Fitting an antibody to a CRISPR-associated protein

An arginine near the end of the target chain meets two acidic side chains and an aromatic ring from the starting antibody. The target is a CRISPR type III-associated protein from Sulfolobaceae, possibly a single domain of it, and the binder is an antibody Fv.

Target: MKACLFNLKFLTPNGIRIGTKIEGENTIYALKFRDKYVIPSTSWKGMFRRITESVSQSAKYIYGYHDEKESLAGAITISDSLIDAKSVVRPHVTIDRKSKTNLEKSLFSEEIVLTPVVNVKVILRGDDEIFNGWKETLRYLRDLGYFIGQGKSRGIGYIRLDDKESEYAYVSVEEKPKFRSLAEFLGTNE

Starting antibody: VH: EVQLEESGPELVRPGTSVKISCKASGYTFTDSFIGWVKQRPGHGFEWIGDIDPGLGVITNNEKFRGKAILTADTSSSTAYMQLSSLTSEDSAVYFCARESTTNNAMDYWGQGTSVTVSS VL: DIVLTQAAFSNPVTLGASASISCRSSKSLLGRFNSNYFYWYLQKPGQSPQLLIYQISNRASGAPDRFSGSGSGTDFTLRISRVEAEDVGVYYCAQDNGYSLTFGGGTKLEIK

Folding the sequences together gives this model.
């Protein structure tokens, strides 16, 4: 019934880590595409879904649902984010916890992408209930922030939505989008 | 067909409030914005703002922020505009209109509500 | 703010002749949101406005095909190819620059 494009800008004050361990390596490298770092759409989707599940009943309709008996395609399409920024590889020592695990870990290293901002494009199609669930998700990200990717402790991967620097548009196949401020979409008492 | 029916004329005193209604019919109320426009003789038209009735999303002309409050009730297919702290500058004809969400064209207009603020 | 300027009166025309109504923007609408957000409205005496043209040149549903819009940048024109008695009224241009929708002062079409 409605379709909107969202150009979201997130502040990332402590950098981000989006990577996977490669077998046989002691360093977790950030994911790349060619010469740029990437946040995959699936990482965005996982974060968004966790937030939406805490604030709305619409999560399965927004992100989709899959079990042995049925599946439902989600109403959301999320871009990868490409980041042109520097990184550092930082050594990390994992402290064993007596109460939870006897896991022994050696020194390892992580690549941290040093960017103050990240951007993502989102297309959402659906009814007003889907859009209200998304609206509450974005409000959560504006007011509280969240963590994306690995290494959620120590503040790395913390992001907060900048609604004043973000924008949205109602879209159609025949007209170019007219962007409005996301602050108007999210509102408080306006 | 598509119709927007506004509430009747208002004669009010300075410093009070007034609430204008705009009842929509002939289309799915939540598929379009409802826009509001002020017309005064000698001052032409001024756009006040719009609302997405389904989502409650509001865009205000900054000039009218704090003056005009836009709401909508989807169960009655009715949009509302409340004008507060009325002065003689608020005496005008106020129109609601169905406004396209993608290009902001206003293709169907209410009949207009005359508001007169007497001193 | 963007100011749209119209002459208060058109040159009087005879029935069946063509008429043009001009609208000038105080700033170029090009390079800002692709400048497609320009409109023409007609308000006949005692009536609500009606949409004639949107996105510079697209006729609204129900607008007669004798109405056409053109222009770019700062200069915009509504043309009426065969003026009829029912075309009497005040013609308003409008624009949306992404911050607010603004209207011209209106041009009254006169038939001699």
């Amino acid at each position: 019934m409605k379709a909107c494009l969202f150009n979201l800008k997130f502040l990332t004050p402590n950098g981000i880590r989006i990577g996977t361990k490669i077998e046989g390596e002691n360093t977790i490298y950030a994911l790349k595409f060619r010469d740029k770092y990437v946040i995959p759409s699936t990482s965005w989707k996982g974060m968004f879904r966790r937030i939406t599940e805490s604030v709305s009943q619409s999560a399965k309709y927004i992100y989709g649902y899959h079990d042995e008996k049925e599946s439902l395609a989600g109403a959301i399409t999320i871009s990868d984010s490409l980041i042109d920024a520097k990184s550092v590889v930082r050594p990390h020592v994992t402290i064993d916890r007596k109460s939870k695990t006897n896991l022994e870990k050696s020194l390892f290293s992580e690549e941290i992408v040093l960017t103050p901002v990240v951007n993502v494009k989102v297309i959402l199609r659906g009814d007003d209930e889907i859009f209200n669930g998304w609206k509450e998700t974005l409000r959560y990200l504006r007011d509280l922030g969240y963590f994306i990717g690995q290494g959620k402790s120590r503040g790395i991967g913390y992001i907060r939505l900048d609604d004043k620097e973000s924008e949205y548009a109602y879209v159609s196949v025949e007209e170019k989008p007219k962007f409005r401020s996301l602050a108007e979409f999210l509102g408080t008492n306006e | 067909e598509v119709q927007l029916e506004e509430s009747g004329p208002e004669l009010v005193r300075p410093g009070t409030s007034v609430k204008i209604s705009c009842k929509a019919s002939g289309y799915t109320f939540t598929d379009s914005f409802i826009g509001w426009v002020k017309q005064r003789p000698g001052h032409g038209f001024e756009w006040i703002g719009d609302i997405d009735p389904g989502l409650g999303v509001i865009t205000n002309n900054e000039k009218f922020r704090g003056k005009a409050i836009l709401t909508a009730d989807t169960s009655s297919s009715t949009a509302y505009m409340q004008l507060s702290s009325l002065t003689s500058e608020d005496s005008a004809v106020y129109f609601c209109a169905r406004e396209s969400t993608t290009n902001n064209a206003m293709d169907y207009w209410g009949q207009g509500t005359s508001v007169t603020v007497s001193s | 703010d963007i100011v749209l300027t119209q002459a208060a009166f058109s040159n009087p025309v005879t029935l069946g002749a063509s008429a043009s109504i001009s609208c000038r923007s105080s700033k170029s609408l090009l390079g800002r949101f692709n400048s497609n957000y320009f409109y023409w409205y007609l308000q006949k005496p005692g009536q609500s406005p009606q949409l004639l043209i949107y996105q510079i040149s697209n006729r609204a549903s129900g607008a007669p095909d004798r109405f056409s819009g053109s222009g770019s940048g700062t200069d915009f024109t509504l043309r009426i190819s065969r003026v009829e008695a029912e075309d009497v009224g005040v013609y308003y241009c409008a624009q949306d620059n992404g911050y607010s929708l603004t209207f011209g002062g209106g041009t009254k079409l006169e038939i001699k």

All structures and outcomes here are a model's predictions, and real binding may differ. Numbering runs sequentially along each chain. Antibody residues are marked heavy or light, and all others belong to the target.

The arginine is Arg180, which forms salt bridges with heavy Asp50 and heavy Glu99. Heavy CDR-H2 reaches the helical residues Phe131 and Phe185, while the light chain faces the loop from Glu175 to Lys178. Each mutant builds on the running best, initially the starting antibody.

1. Heavy L55M replaces a CDR-H2 leucine that rests against Asp128 and Phe131. The result is a predicted loss. Methionine keeps Phe131 and reaches Tyr170 and Phe185, but leaves Asp128. Its flexible chain may fit less snugly despite the wider reach.

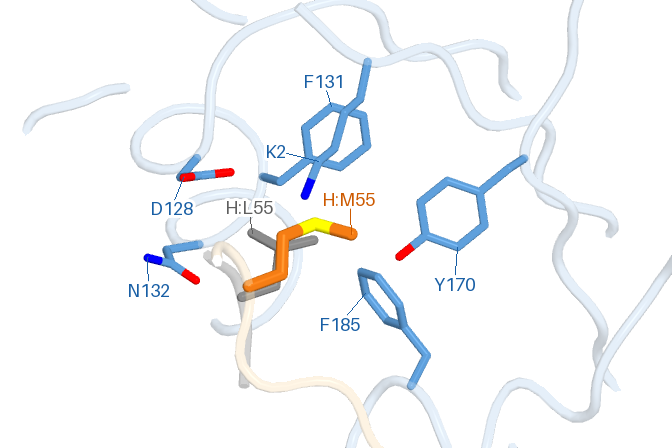
Heavy L55M near Asp128 and Phe131, with the old side chain gray, the new one orange and target residues blue. Dashes in these pictures mark polar contacts in a single prediction; the description keeps to bonds found in a majority of the models.

2. Heavy V57Y enlarges a valine touching Phe185, and light Y54R changes a framework tyrosine that grazes Glu175. This mutant is far less likely to bind, by the model. It has no reliable placement, so crowding near Phe185 is only a guess.

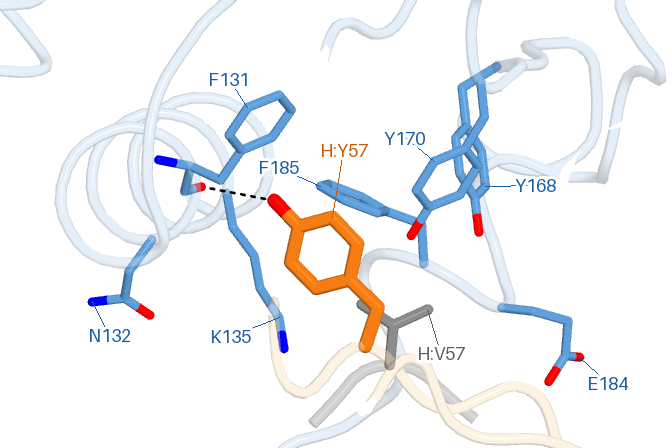
Heavy V57Y near Glu184 and Phe185.

3. Heavy F33Y adds a hydroxyl to the CDR-H1 ring lying against Tyr170 and Arg180, while heavy L55I reshapes the leucine at Phe131. A large predicted loss follows, with no dependable structure. Isoleucine branches closer to the backbone and may sit awkwardly here.

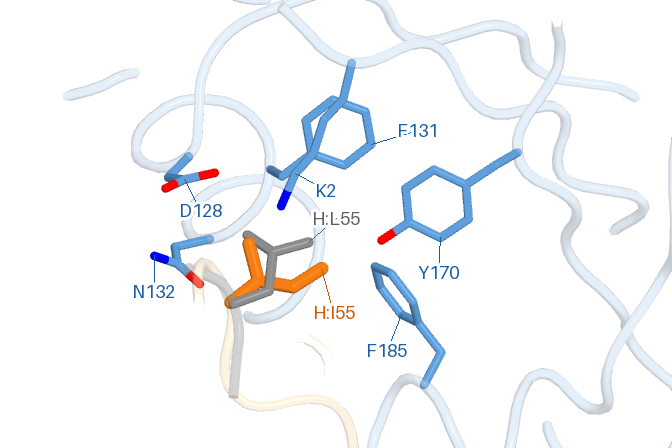
Heavy L55I near Asp128 and Phe131.

4. Heavy F33Y returns at Tyr170 and Arg180, now with heavy T101F, which replaces a CDR-H3 threonine touching Tyr170. The pair brings a predicted gain and becomes the running best. The tyrosine adds a hydrogen bond to Arg180, and the phenylalanine covers both Lys2 and Tyr170; either could help. In hindsight, isoleucine looks the likelier problem in mutant 3.

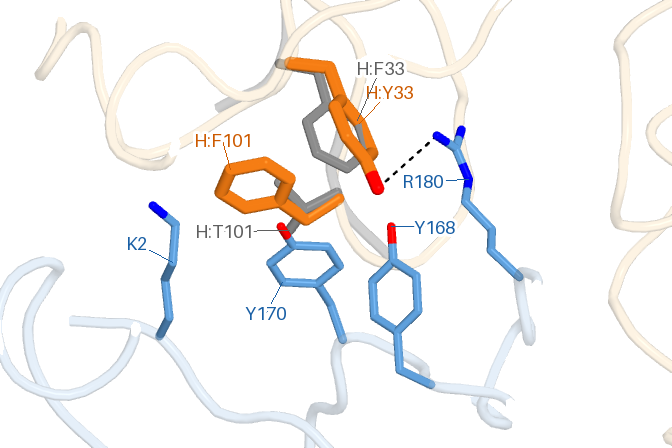
Heavy F33Y and T101F beside Lys2, Tyr170 and Arg180.

5. Heavy L55Y and V57T alter the hydrophobic pair at Phe131 and Phe185, and heavy E99K reverses a charge paired with Arg180. Predicted binding drops sharply, and the model cannot settle on a complex. Lysine facing arginine is an obvious suspect, though it is not tested alone.

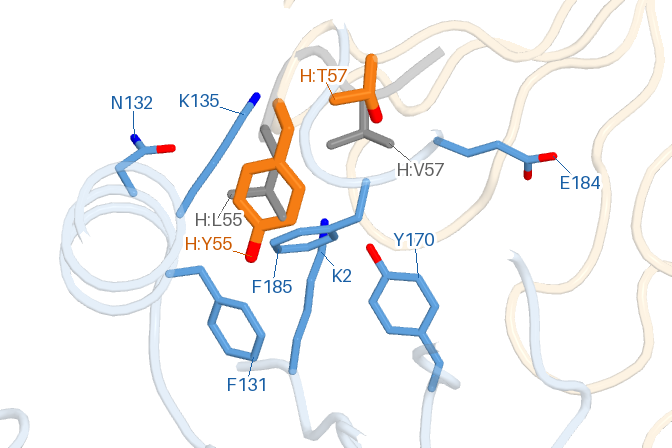
Heavy L55Y and V57T near Phe131 and Phe185.

6. Light N97M changes a CDR-L3 asparagine with no lasting target contact. The mutant is more likely to bind, by the model, and is kept. Methionine makes no steady contact either, but heavy Asn104 gains a hydrogen bond to Arg180, and light Arg32 pairs with Glu167 and touches Phe179. The effect seems indirect, perhaps through loop shape.

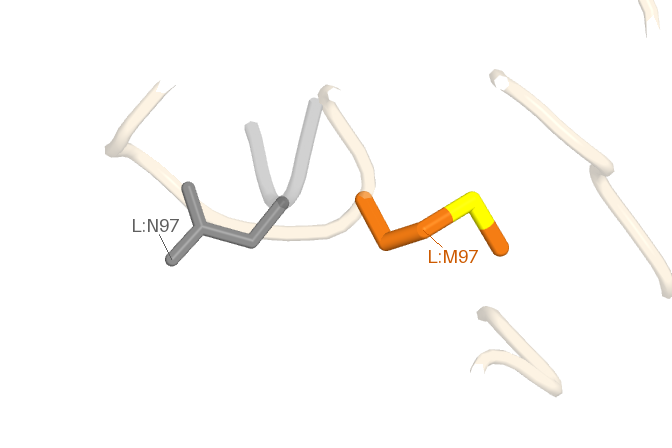
Light N97M, with no target residue close enough to draw.

7. Three side chains grow: heavy V57W at Phe185, heavy T102H where threonine touches Tyr170 and hydrogen-bonds to Glu175, and light D96E at a salt bridge with Lys178. The predicted loss is large. Added bulk may be responsible, but no trustworthy structure shows where.

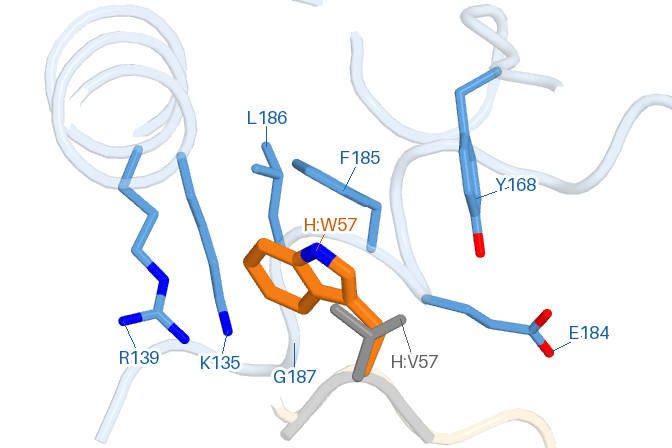
Heavy V57W near Phe185, laid onto the earlier design's pose.

8. Heavy T59S and N104H replace two hydrogen-bond partners of Arg180. Light Y37K replaces a CDR-L1 tyrosine that bonds to the backbone of Lys176 and Lys178. By the model, binding becomes less likely. The antibody adopts a different pose, with the new residues meeting the target's Phe33, Arg34, Asp35 and Asp80. Disturbing several anchors together may have loosened the original fit.

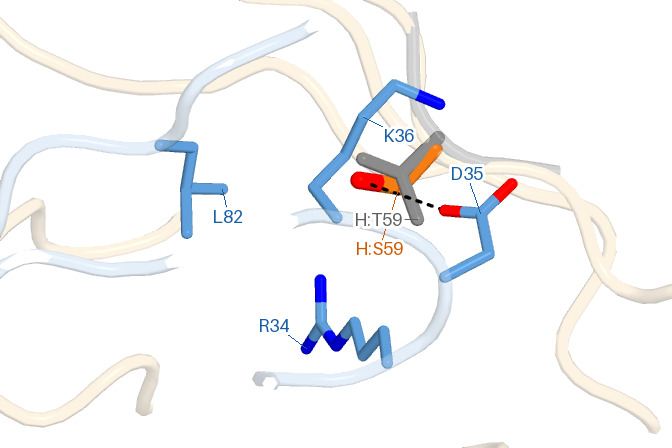
Heavy T59S near the target's Arg34 and Asp35, with the old binder laid onto the new pose.

9. Light Y37K again replaces the tyrosine at Lys176 and Lys178, this time with light Q55N, which shortens a CDR-L2 glutamine brushing Glu175. A predicted gain makes this the running best. The lysine forms a salt bridge with Glu175 and still bonds to the Lys176 backbone, while the asparagine hydrogen-bonds to Glu175. Together they plausibly outweigh the hydrogen bonds lost by heavy Thr102 and heavy Asn104.

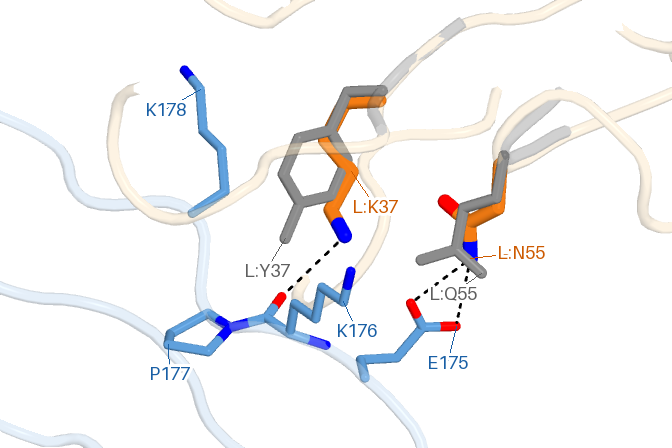
Light Y37K and Q55N beside Glu175, Lys176 and Lys178.

10. Heavy T59S, alone, trims a methyl from the threonine that bonds to Arg180 and touches Glu184. Predicted binding is essentially unchanged, and the running best stays. Serine hydrogen-bonds to Glu184 instead, suggesting that either small hydroxyl side chain can find a partner here.

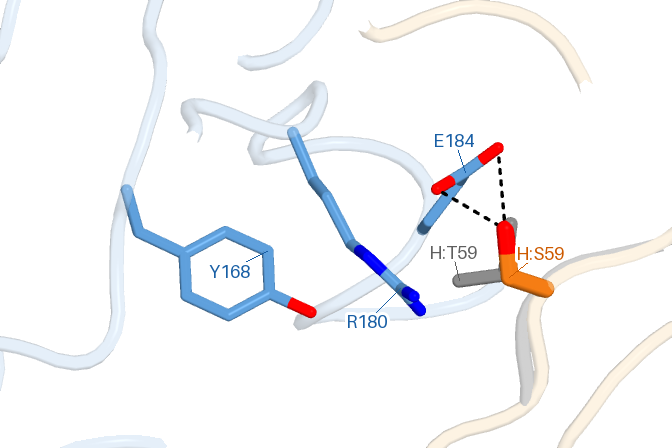
Heavy T59S beside Arg180 and Glu184.

11. Heavy Y33F removes the hydroxyl bonded to Arg180, heavy T59S trims the threonine by Glu184 again, and light Y99R replaces a CDR-L3 tyrosine with no persistent contact. The model finds this mutant more likely to bind, so all three swaps carry forward. Phenylalanine keeps Tyr170 and Arg180, serine bonds to Glu184, and arginine only skims Lys178. These contacts do not explain the gain, but the hydroxyl at heavy 33 appears dispensable.

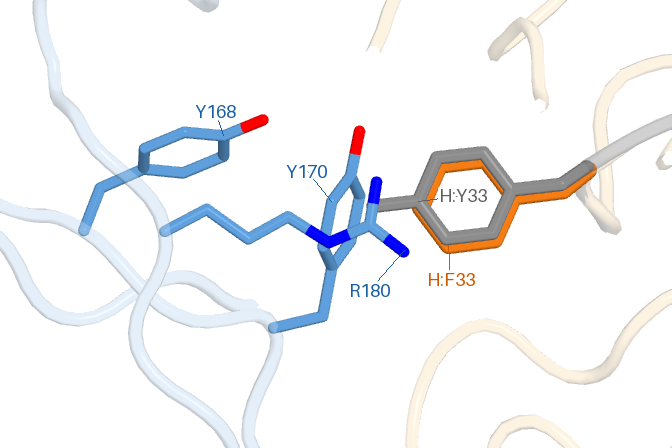
Heavy Y33F beside Tyr170 and Arg180.

12. Heavy D31G and N104S shrink residues in faint contact, the first with Met1 and the second with Lys178 and Arg180. Light N55K replaces a hydrogen-bond partner of Glu175. The outcome is a steep predicted loss, with no convincing complex. A second lysine near Glu175 could be too close to light Lys37, or glycine could loosen CDR-H1.

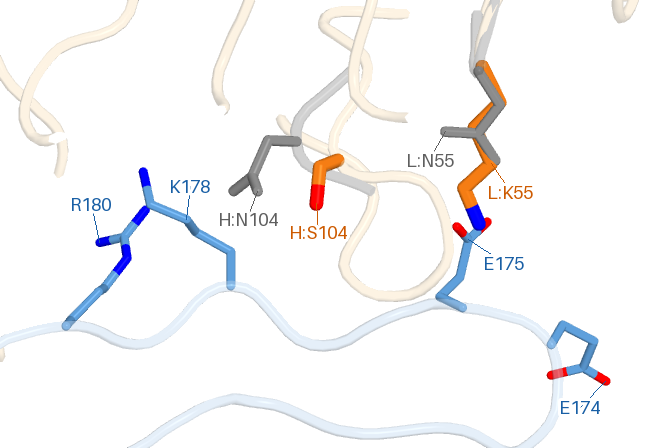
Heavy N104S and light N55K near Glu175, Lys178 and Arg180, laid onto the earlier design's pose.

13. Heavy V57L lengthens the valine at Phe185, and heavy T102D puts a charge where threonine touches Tyr170, Val171 and Glu175. Binding is much less likely, by the model, and the placement is uncertain. Aspartate might repel Glu175, though the leucine could also be at fault.

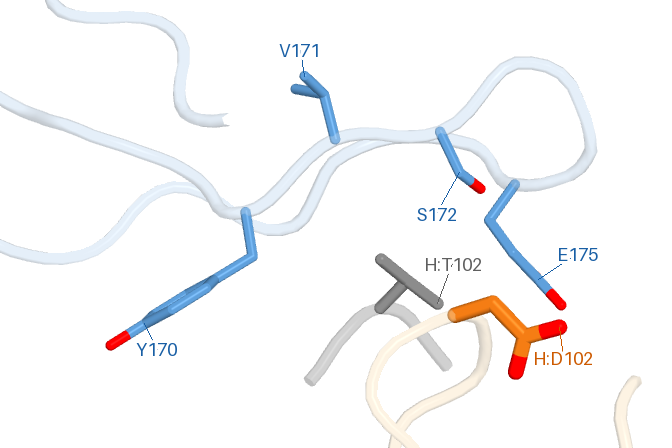
Heavy T102D near Tyr170, Val171 and Glu175, laid onto the earlier design's pose.

14. Heavy T30I changes a threonine just reaching Lys2 and Asp128, heavy V57I enlarges the Phe185 contact, and heavy S59A removes the hydroxyl bonded to Glu184. Together they give a large predicted loss and no reliable pose. Every swap of heavy Val57 so far accompanies such a loss, hinting at a strict fit, but none comes alone.

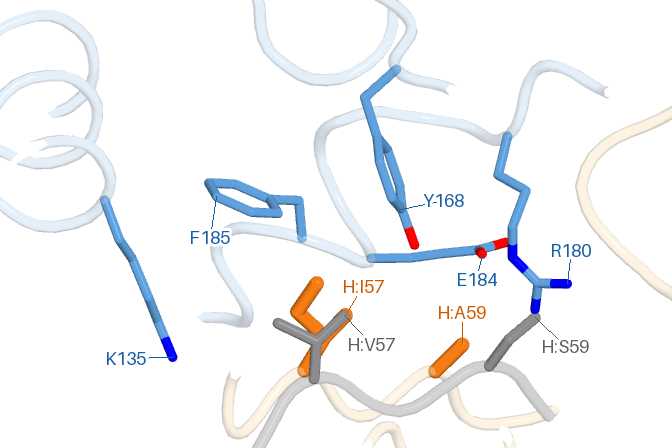
Heavy V57I and S59A near Glu184 and Phe185.

15. Heavy D52F replaces an aspartate that pairs with Lys2 and hydrogen-bonds to Tyr170. With it come heavy L55Y at Phe131 and heavy T102K at Tyr170, Val171 and Glu175. The model rates binding far less likely and cannot dock the mutant with confidence. Losing the aspartate's polar bonds probably costs more than relieving its repulsion with nearby Asp128 saves.

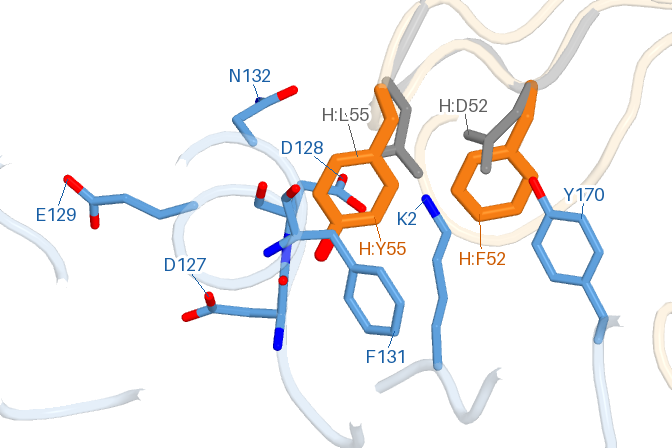
Heavy D52F and L55Y near Lys2, Asp128 and Tyr170, laid onto the earlier design's pose.

16. Tryptophan enters twice: heavy F33W at Tyr170 and Arg180, and light K37W at the lysine holding Glu175 and the Lys176 backbone. A major predicted loss results, leaving the geometry unresolved. The salt bridge is no longer possible, and either ring may be too big.

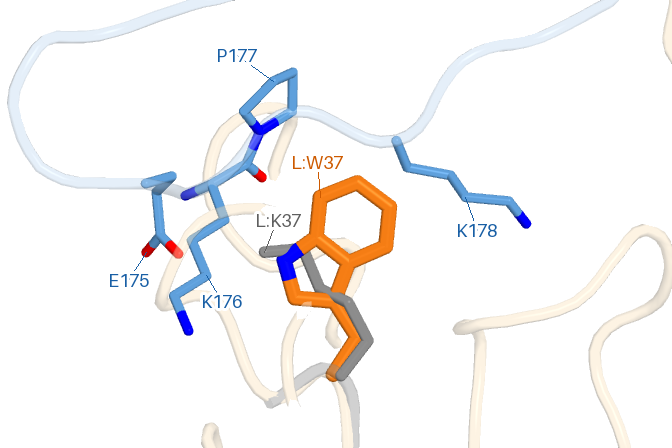
Light K37W near Glu175 and Lys176, laid onto the earlier design's pose.

17. Heavy F101S removes the ring lying against Lys2 and Tyr170. This single swap produces a large predicted loss. Serine still touches Tyr170 but no longer reaches Lys2. Broad coverage of the two seems important, which supports a role for this phenylalanine in mutant 4.

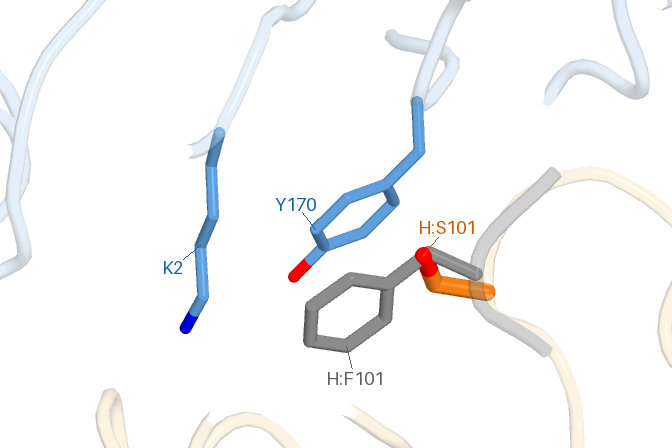
Heavy F101S beside Lys2 and Tyr170.

Mutant 11 is the overall best. It has a confidently modelled interface and is far more likely to bind than the start, by the model. It carries heavy T59S and T101F, plus light Y37K, Q55N, N97M and Y99R.

Final antibody: VH: EVQLEESGPELVRPGTSVKISCKASGYTFTDSFIGWVKQRPGHGFEWIGDIDPGLGVISNNEKFRGKAILTADTSSSTAYMQLSSLTSEDSAVYFCARESFTNNAMDYWGQGTSVTVSS VL: DIVLTQAAFSNPVTLGASASISCRSSKSLLGRFNSNKFYWYLQKPGQSPQLLIYNISNRASGAPDRFSGSGSGTDFTLRISRVEAEDVGVYYCAQDMGRSLTFGGGTKLEIK

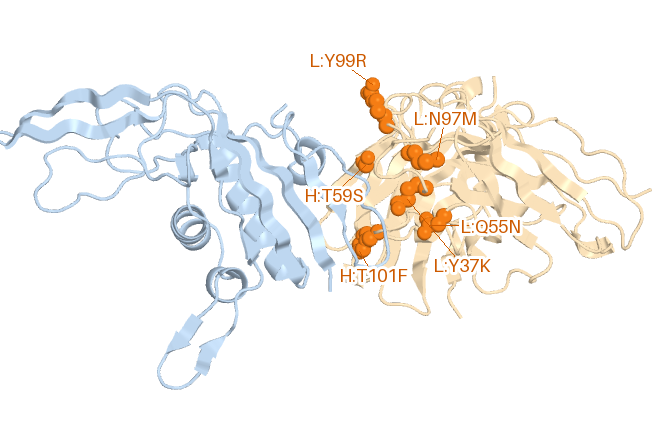
The final complex, with the target pale blue, the binder pale orange and side chains that differ from the start as orange spheres.

For this target, the predictions favor an aromatic ring at heavy 101, across Lys2 and Tyr170, and phenylalanine or tyrosine at heavy 33, against Tyr170 and Arg180. The best design keeps acids opposite the target's positive charges: heavy Asp50 and heavy Glu99 at Arg180, heavy Asp52 at Lys2, and light Asp96 at Lys178. Glu175 appears well served by light Lys37 with light Asn55, and Glu184 by serine or threonine at heavy 59. Methionine at light 97 helps without steady contact.

The predictions also favor leaving heavy Leu55, Val57 and Thr102 as they are, compact side chains against Phe131, Phe185 and Tyr170 respectively. The clearest swaps to avoid are serine at heavy 101 and methionine at heavy 55, since each is tested alone. Extra bulk at heavy 57, tryptophan at heavy 33 or light 37, and like charges facing Arg180 or Glu175 also look risky, though that evidence comes only from combined swaps.